The target was holo-[acyl-carrier-protein] synthase from Spiroplasma.

Target sequence: MSKIGIDIVQIDRIKLEEKYVAQILHPDEYQFFEALTLVEAKKQFLAGRWAAKEAIFKVIDLNIAPKSISIGYKDNKPVVLTDNLSHIEISISHEKDYAVSVALNLVN

Starting minibinder: DLVELIRQDARELKELIARARVARGLGLPKYPDAAGPVELSPPEKRQFVRIVDRRREHVERAQ

Modelled complex:
């Protein structure tokens, strides 16, 4: 059955201490995070990744941690790179106060 | 088709943010979700929130 999930994360909830970042990010995602210099940009990035992974959790049956999901890019769009989850379509948007993400897990 | 409405909502949010960045002389980011902050004007923020609320309604109807 096709499933659709949405999640919203308030950016002011984001903490940049390594122990919190490590709960959200897959090791392969650090390259994007570390390329940012502004604290506000880092918080926006993390909020977007957190919202995306929470939306994904709503559309899968697996019990996995956020750091287990790798989100990269294809054609200037965020995509799920984790094997067995790469069919999940996501969108991530943010503005100053929050990030929003939708995940689509569509069955043929 | 609810799925296509949800996809359209995502495109509208991306376009809103892109237009806001251009209006402020900000470039497009190398990675779309790794941009620096952009503060939306009150009308732009209202439009962003309206689209997000519509997305939530579409997702709920698809449940």
């Amino acid at each position: 059955m096709s499933k659709i999930g949405i999640d919203i994360v308030q950016i002011d909830r984001i903490k940049l201490e390594e122990k919190y970042v490590a709960q959200i990010l897959h090791p392969d995602e650090y390259q994007f995070f570390e390329a940012l210099t502004l604290v506000e940009a880092k918080k926006q990035f993390l909020a977007g990744r957190w919202a995306a992974k929470e939306a994904i959790f709503k559309v899968i049956d697996l019990n996995i941690a956020p750091k287990s999901i790798s989100i990269g890019y294809k054609d200037n769009k965020p995509v799920v790179l984790t094997d067995n989850l790469s069919h999940i379509e996501i969108s991530i948007s943010h503005e100053k106060d929050y990030a929003v993400s939708v995940a689509l897990n569509l069955v043929n | 088709d609810l799925v296509e409405l949800i996809r359209q909502d995502a495109r509208e949010l991306k376009e809103l943010i892109a237009r806001a960045r251009v209006a402020r002389g900000l470039g497009l980011p190398k990675y779309p979700d790794a941009a620096g902050p952009v503060e939306l004007s009150p009308p732009e923020k209202r439009q962003f929130v309206r689209i997000v609320d519509r997305r939530r309604e579409h997702v709920e109807r698809a449940q």

All structures and binding effects described here were predicted, and none was measured.

## Variant 1: A10V

Ala10, in the binder's first helix, only grazed target Ser91. With valine there, the variant ranked far below the starting design, which remained the parent sequence. No reliable binding pose emerged, possibly because a branched side chain needs more room than this site offers.

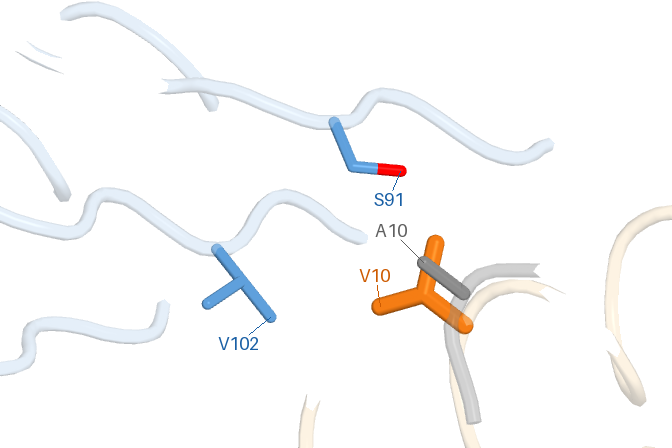
A10V is shown with the old side chain in gray, the new one in orange, and target Ser91 and Val102 in blue. Each close-up shows one of several predicted models, with close polar atoms joined by dashes; the text counts only contacts that most of the models share.

## Variant 2: A34M+F48I

Binder Ala34, in the loop between the helices, rested on target Leu36 and Phe45, while Phe48, in the second helix, covered target Ser93, His94, Glu95 and Tyr98. Predicted affinity decreased sharply. The binder could not be placed with confidence; isoleucine may have been a poor substitute for the broad ring, but the two substitutions were not separated.

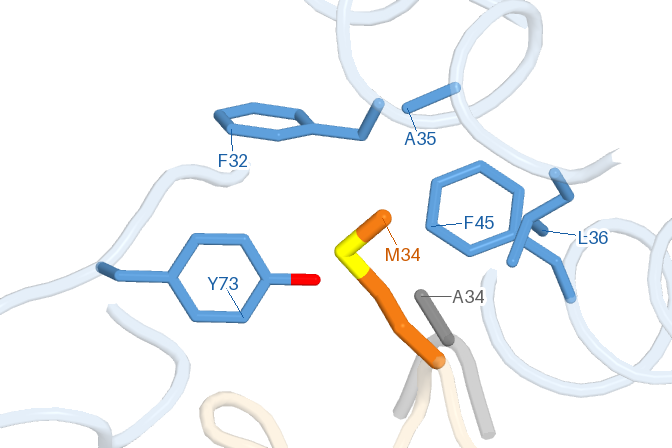
A34M is shown with target Phe32, Ala35, Leu36, Phe45 and Tyr73.

## Variant 3: D33F

Asp33 in the binder's loop formed a salt bridge with target Arg49, lay against Phe45 and Tyr73, and made a hydrogen bond to Tyr73 and a backbone one to His94. The predicted effect of phenylalanine was negative. The pose became uncertain, plausibly because a nonpolar ring cannot replace the carboxylate's charge pairing and hydrogen bonding.

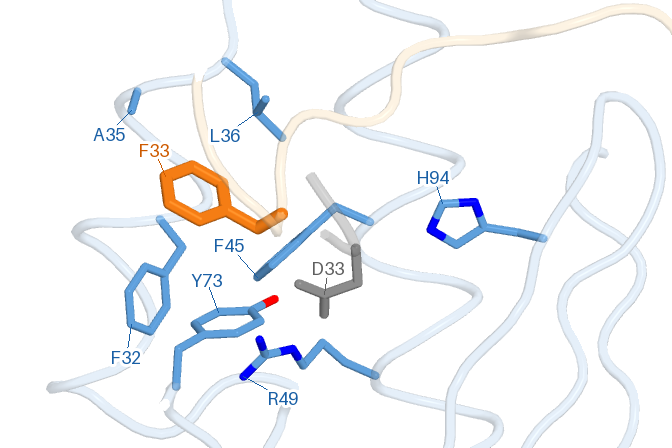
D33F appears among target residues including Phe45, Arg49, Tyr73 and His94.

## Variant 4: F48Q

Glutamine replaced binder Phe48, the ring spanning target Ser93, His94, Glu95 and Tyr98. This variant ranked much lower and had no dependable pose. As the only substitution, it suggested that this stretch of the target's strands favors a broad hydrophobic face over a flexible amide.

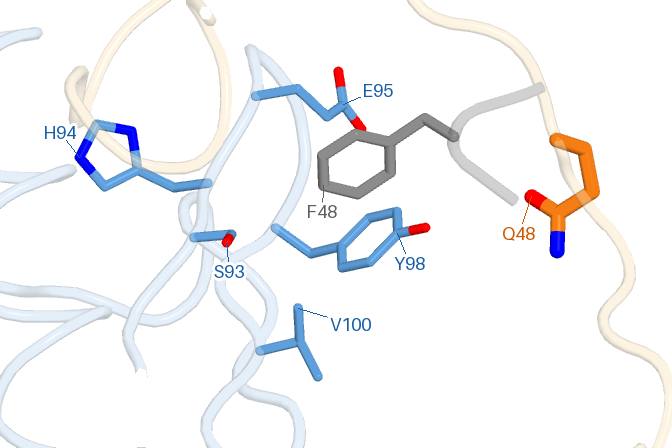
F48Q is overlaid on the parent's pose beside target Ser93, His94, Glu95, Tyr98 and Val100.

## Variant 5: L13H

Leu13, in the binder's first helix, leaned on target Ser93. Histidine brought a large decrease in predicted affinity. No trustworthy contacts could be assigned, but a rigid, polar ring may have fitted poorly where leucine had supplied nonpolar packing.

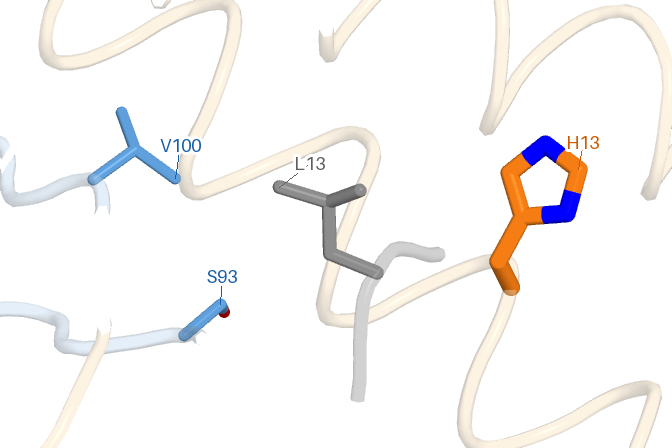
L13H is overlaid on the parent's pose near target Ser93 and Val100.

## Variant 6: A10L+K30D

Both binder residues had made only glancing contact, helical Ala10 with target Ser91 and loop residue Lys30 with target Asn76. The predicted effect was strongly negative, and the binding geometry was unresolved. Crowding at position 10 would agree with A10V, although the charge reversal could also have contributed.

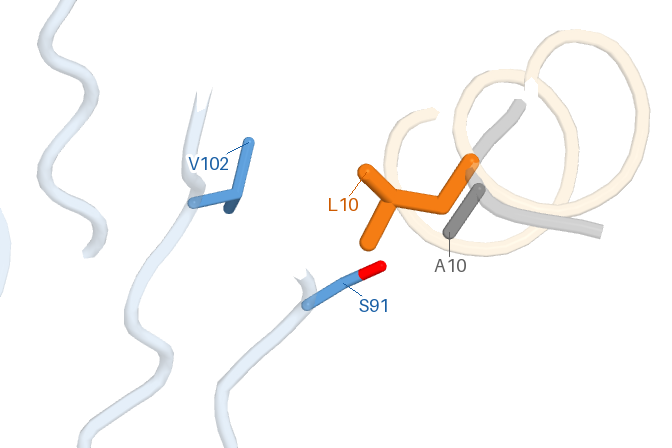
A10L is shown facing target Ser91 and Val102.

## Variant 7: R7A+A34L

Arg7, in the binder's first helix, formed a salt bridge with target Glu89, and binder Ala34 touched target Leu36 and Phe45. The pair ranked far lower than the parent sequence. Alanine cannot keep that salt bridge and leucine may have crowded the loop, but with two changes and no credible pose, the cause stayed open.

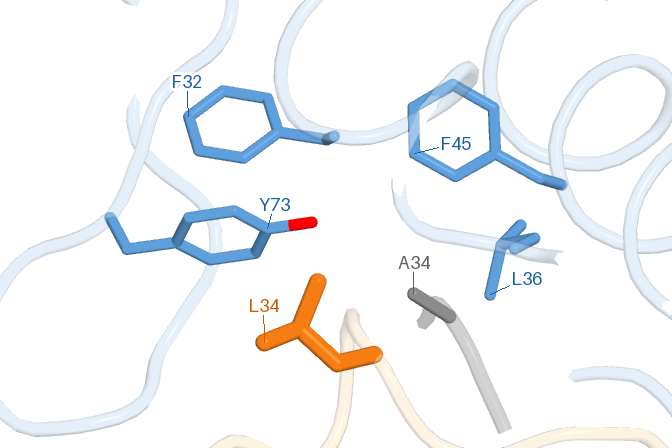
A34L is overlaid on the parent's pose with target Phe32, Leu36, Phe45 and Tyr73.

## Variant 8: K14E+A34Q

Lys14, in the binder's first helix, brushed target Lys77, while binder Ala34 sat against target Leu36 and Phe45. Predicted affinity was essentially unchanged, and the parent sequence was kept.

Glu14 formed a salt bridge with target Lys77, and Gln34 touched target Leu36 and hydrogen-bonded to the Phe32 backbone. The loop's other contacts shifted: binder Lys30 and Tyr31 reached target Asn76, and binder Ala35 made a backbone hydrogen bond to target Gln44. Meanwhile, binder Tyr31 left target Phe32, and binder Pro32 left target Tyr73 and Asn76. Gains and losses may have cancelled.

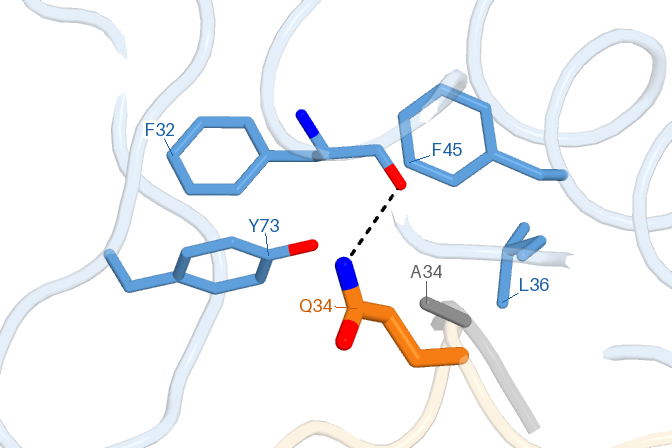
A34Q is shown with target Phe32, Leu36, Phe45 and Tyr73.

## Variant 9: Y31W

Tyr31 in the binder's loop lay against two aromatic target residues, Phe32 and Tyr73. Tryptophan ranked lower. It kept both partners and added target Ala35, but binder Ala34 lost contact with target Phe45, suggesting that the larger ring disturbed neighboring packing.

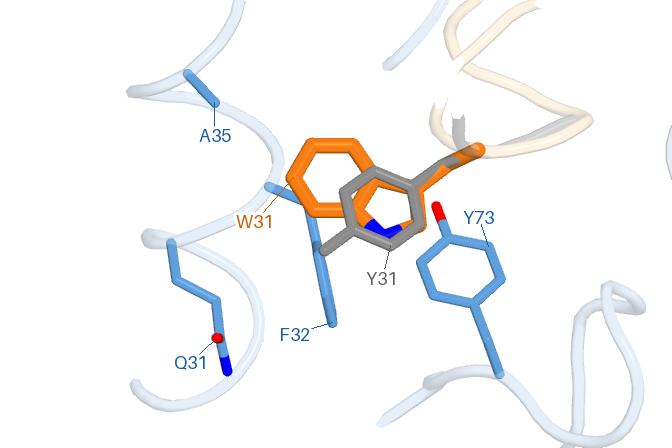
Y31W is shown beside target Gln31, Phe32, Ala35 and Tyr73.

## Variant 10: P32I+D33I

In the binder's loop, Pro32 contacted target Tyr73 and Asn76, and Asp33 held the polar links to target Arg49, Tyr73 and His94. With two isoleucines, predicted affinity decreased greatly. No convincing pose remained. Losing the carboxylate was a likely contributor, as in D33F, and losing proline's backbone constraint may have added to the cost.

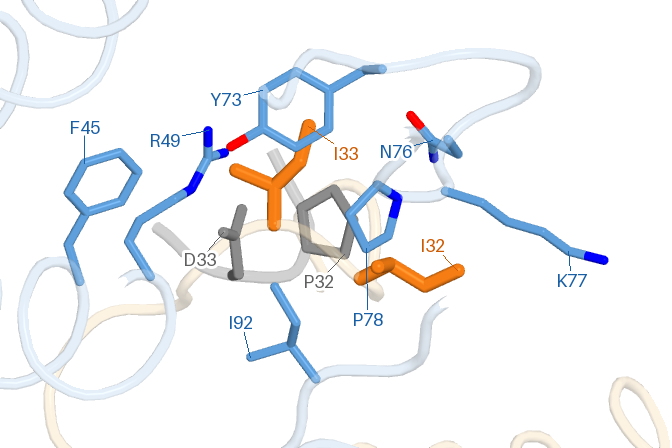
P32I+D33I is overlaid on the parent's pose near target Phe45, Arg49, Tyr73 and Asn76.

## Variant 11: Y31S

Serine removed the ring that binder Tyr31 had placed against target Phe32 and Tyr73. The substitution had a large negative predicted effect. The binder's placement became unreliable, probably because a short polar side chain could not reach across this aromatic patch, even though it retained a hydroxyl.

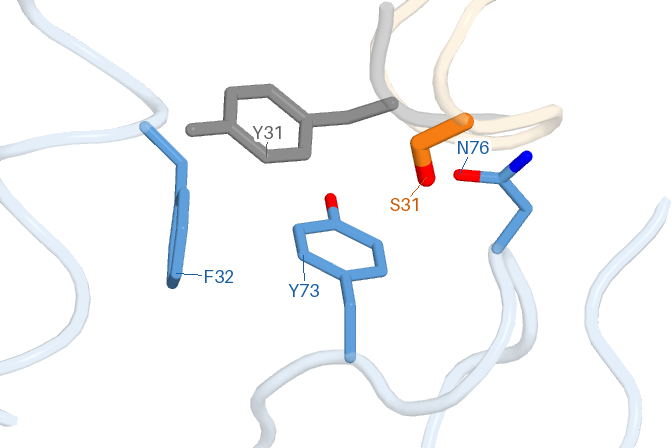
Y31S is shown with target Phe32, Tyr73 and Asn76.

## Variant 12: K14H+R55I

Binder Lys14 skimmed target Lys77, while Arg55, in the second helix, hydrogen-bonded to target Ser91 and lay on Val102. The variant ranked much higher and became the parent sequence, carrying both substitutions forward.

Ile55 packed against target Ile6 and Val102, whereas His14 only grazed target Ile92 and Ser93. In the binder's loop, Lys30 and Tyr31 gained target Asn76, Pro32 lost its packing on target Tyr73 and Asn76, and Asp33 exchanged target Phe45 for Ile92. Replacing a charge with a hydrophobic side chain over nonpolar strand residues was a plausible explanation, but so was removing a lysine near target Lys77. Neither substitution was tested alone.

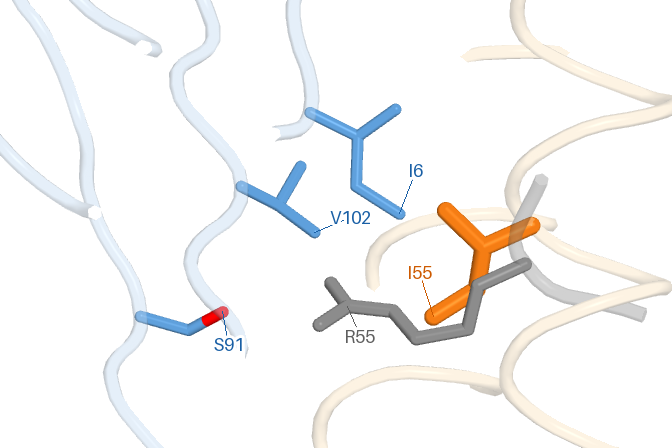
R55I is shown with target Ile6, Ser91 and Val102.

## Variant 13: Y31H

Binder Tyr31 now touched target Phe32, Tyr73 and Asn76. Changing it to histidine decreased predicted affinity steeply. His31 kept the latter two contacts but lost Phe32, so a smaller, more polar ring seemed to cover the patch less well. That lost contact may not be the whole explanation, since K14E+A34Q had also lost it at no net cost.

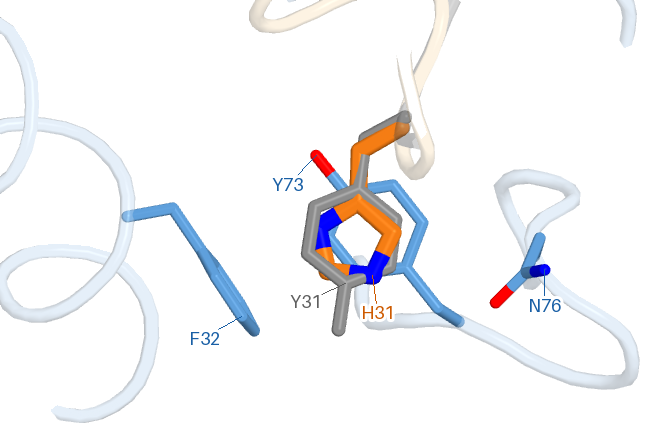
Y31H appears beside target Phe32, Tyr73 and Asn76.

## Variant 14: P32Q+D33K

Binder Pro32 lightly touched target Asn76 and His94, while binder Asp33 paired with target Arg49 and also engaged Tyr73, Ile92 and His94. The predicted effect was strongly negative.

Gln32 had no lasting contact, and Lys33 merely brushed target Phe32 and Leu36. Binder Tyr31 lost all its packing partners, although binder Arg7 gained target Leu104. Repulsion between the new lysine and target Arg49 may have displaced the loop, with the loss of proline a possible second cause.

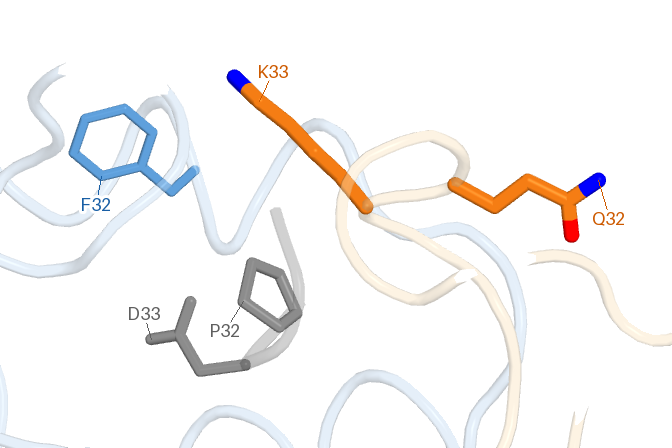
P32Q+D33K is shown near target Phe32, with the parent overlaid on the new pose.

## Variant 15: R7K+F48P

Binder Arg7 paired with target Glu89, and binder Phe48 rested on target Glu95 and Val100 in this parent sequence. The variant ranked far lower, with no well-defined pose. Lysine preserved the charge, whereas proline removed the ring and tends to disrupt helices, making F48P the likelier cause, though it was not isolated.

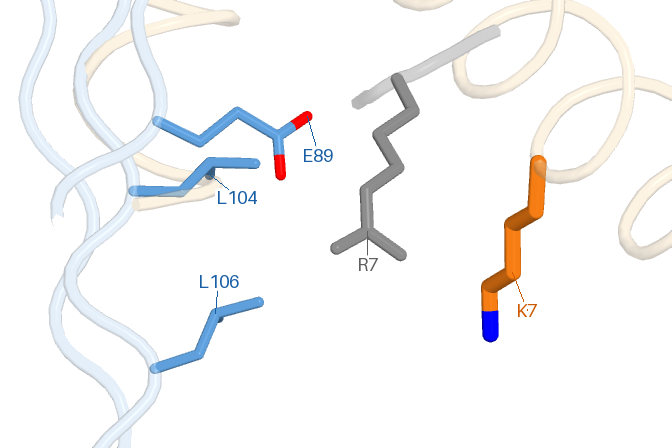
R7K is overlaid on the parent's pose beside target Glu89, Leu104 and Leu106.

## Variant 16: V49D

Val49, in the binder's second helix, had no consistent contact with the target. Aspartate increased predicted affinity greatly, and V49D joined the parent sequence.

Asp49 hydrogen-bonded to target Tyr98. Binder Phe48 gained packing on target Ser93 and His94, and binder Pro37 reached target Ala41. The new bond and a better-seated neighboring ring apparently outweighed any repulsion from the nearby negative charge of target Glu95.

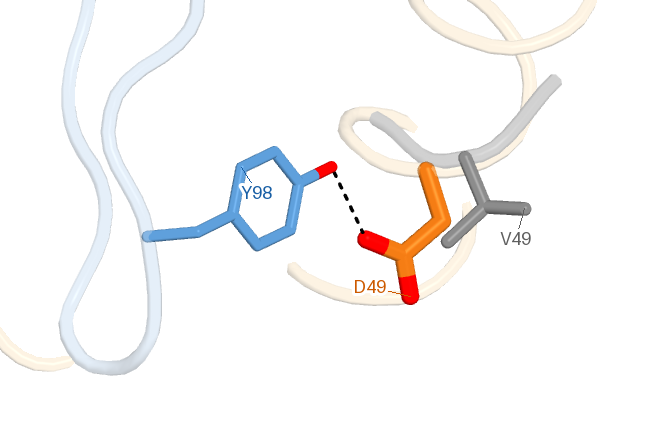
V49D is shown with target Tyr98.

## Variant 17: P32Y+D33S

Binder Pro32 had marginal contact with target Asn76 and His94, while binder Asp33 bonded to target Arg49 and Tyr73 and touched Ile92. Together, the substitutions had a negative predicted effect.

Tyr32 packed against target Tyr73 and His94, but Ser33 only skimmed target Leu36 and Phe45, and binder Ala34 lost its Phe45 contact. The added aromatic packing seemingly did not compensate for the missing salt bridge and hydrogen bond.

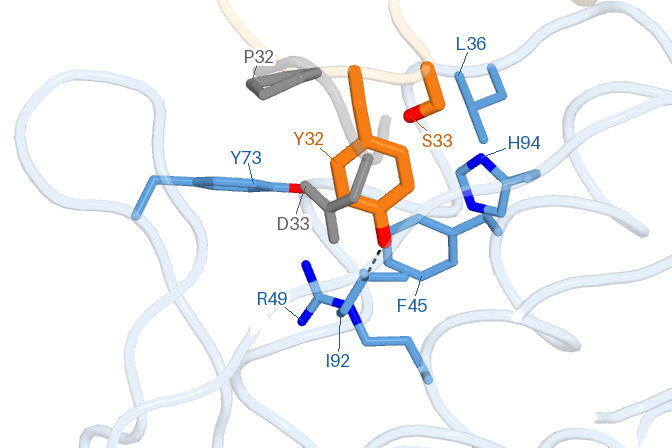
P32Y+D33S is shown near target Phe45, Arg49, Tyr73 and His94, with the parent overlaid on the new pose.

## Variant 18: L40Y+V59F

Leu40, in the binder's loop, lay on target Glu95, and Val59, late in the second helix, met target Ile4 and Ile6. With aromatic rings at both positions, the variant ranked much lower.

Each ring kept the same partners. Binder Pro32 regained target Tyr73 and Asn76, and binder Asp33 regained target Phe45, but binder Tyr31 lost target Asn76 and binder Gln63 lost its hydrogen bond to the target's Ile4 backbone. Bulk at position 59 may have pushed the binder's end away, although L40Y could also have been responsible.

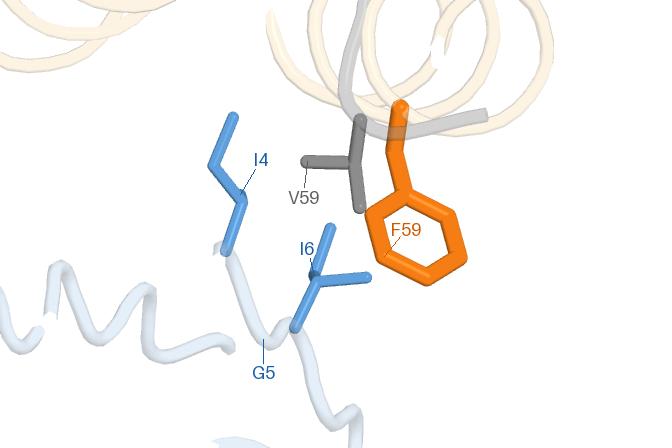
V59F is shown against target Ile4, Gly5 and Ile6.

## Variant 19: D49T

Binder Asp49 hydrogen-bonded to target Tyr98 while sitting close to Glu95. Predicted affinity decreased with threonine, so aspartate was retained.

Thr49 made no persistent contact, and binder Phe48 lost target Ser93, His94 and Tyr98. A backbone hydrogen bond appeared between binder Val38 and target Lys96, and binder Val52 reached target Ile8, but these gains apparently fell short. Like the comparison with valine, this suggested that aspartate both engaged Tyr98 and helped position the adjacent ring.

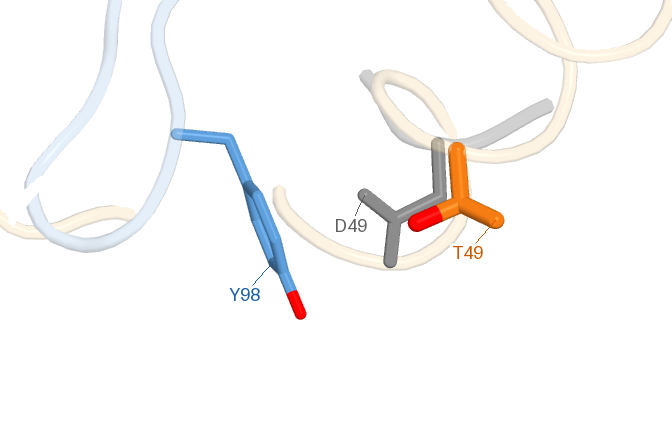
D49T is shown beside target Tyr98.

## What the predictions favor

The best design was variant 16, which carried K14H+R55I+V49D and ranked far higher than the start.

Final sequence: DLVELIRQDARELHELIARARVARGLGLPKYPDAAGPVELSPPEKRQFDRIVDRIREHVERAQ

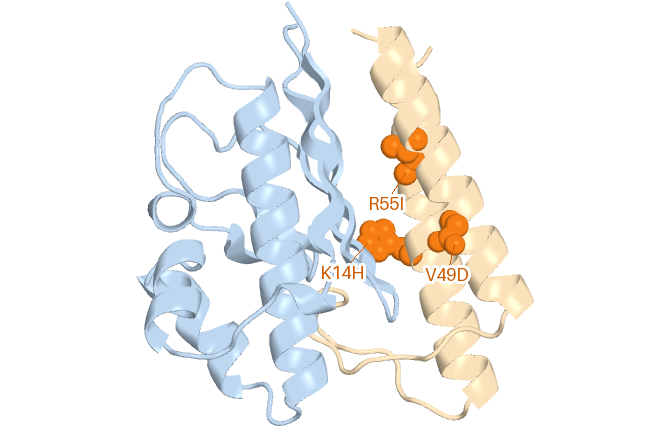
The final complex is shown with the target in pale blue, the binder in pale orange, and side chains that differ from the start as orange spheres.

In the binder's loop, the predictions favored tyrosine at position 31 against target Phe32, Tyr73 and Asn76; tryptophan, histidine and serine all ranked lower. They also favored aspartate at 33, paired with target Arg49 and hydrogen-bonded to Tyr73. Every variant lacking it ranked lower, although only D33F changed it alone.

On the second helix, the preferred arrangement was phenylalanine at 48 across the target's strands around Ser93 and Tyr98, aspartate at 49 to accept a hydrogen bond from target Tyr98, and aliphatic side chains at 55 and 59 over target Ile4, Ile6 and Val102. The support for Ile55 came jointly with His14, and Val59 was only changed alongside Leu40.

On the first helix, the predictions favored a small residue at 10 and leucine at 13. Binder Arg7 kept its salt bridge with target Glu89, but its individual contribution was not established.

The predictions argued against enlarging binder Ala10, putting polar residues at 13 or 48, removing the charge at 33, or adding aromatic bulk at 40 and 59 together. Extra contacts alone were a poor guide, as several variants gained them while losing established ones and ranked no higher.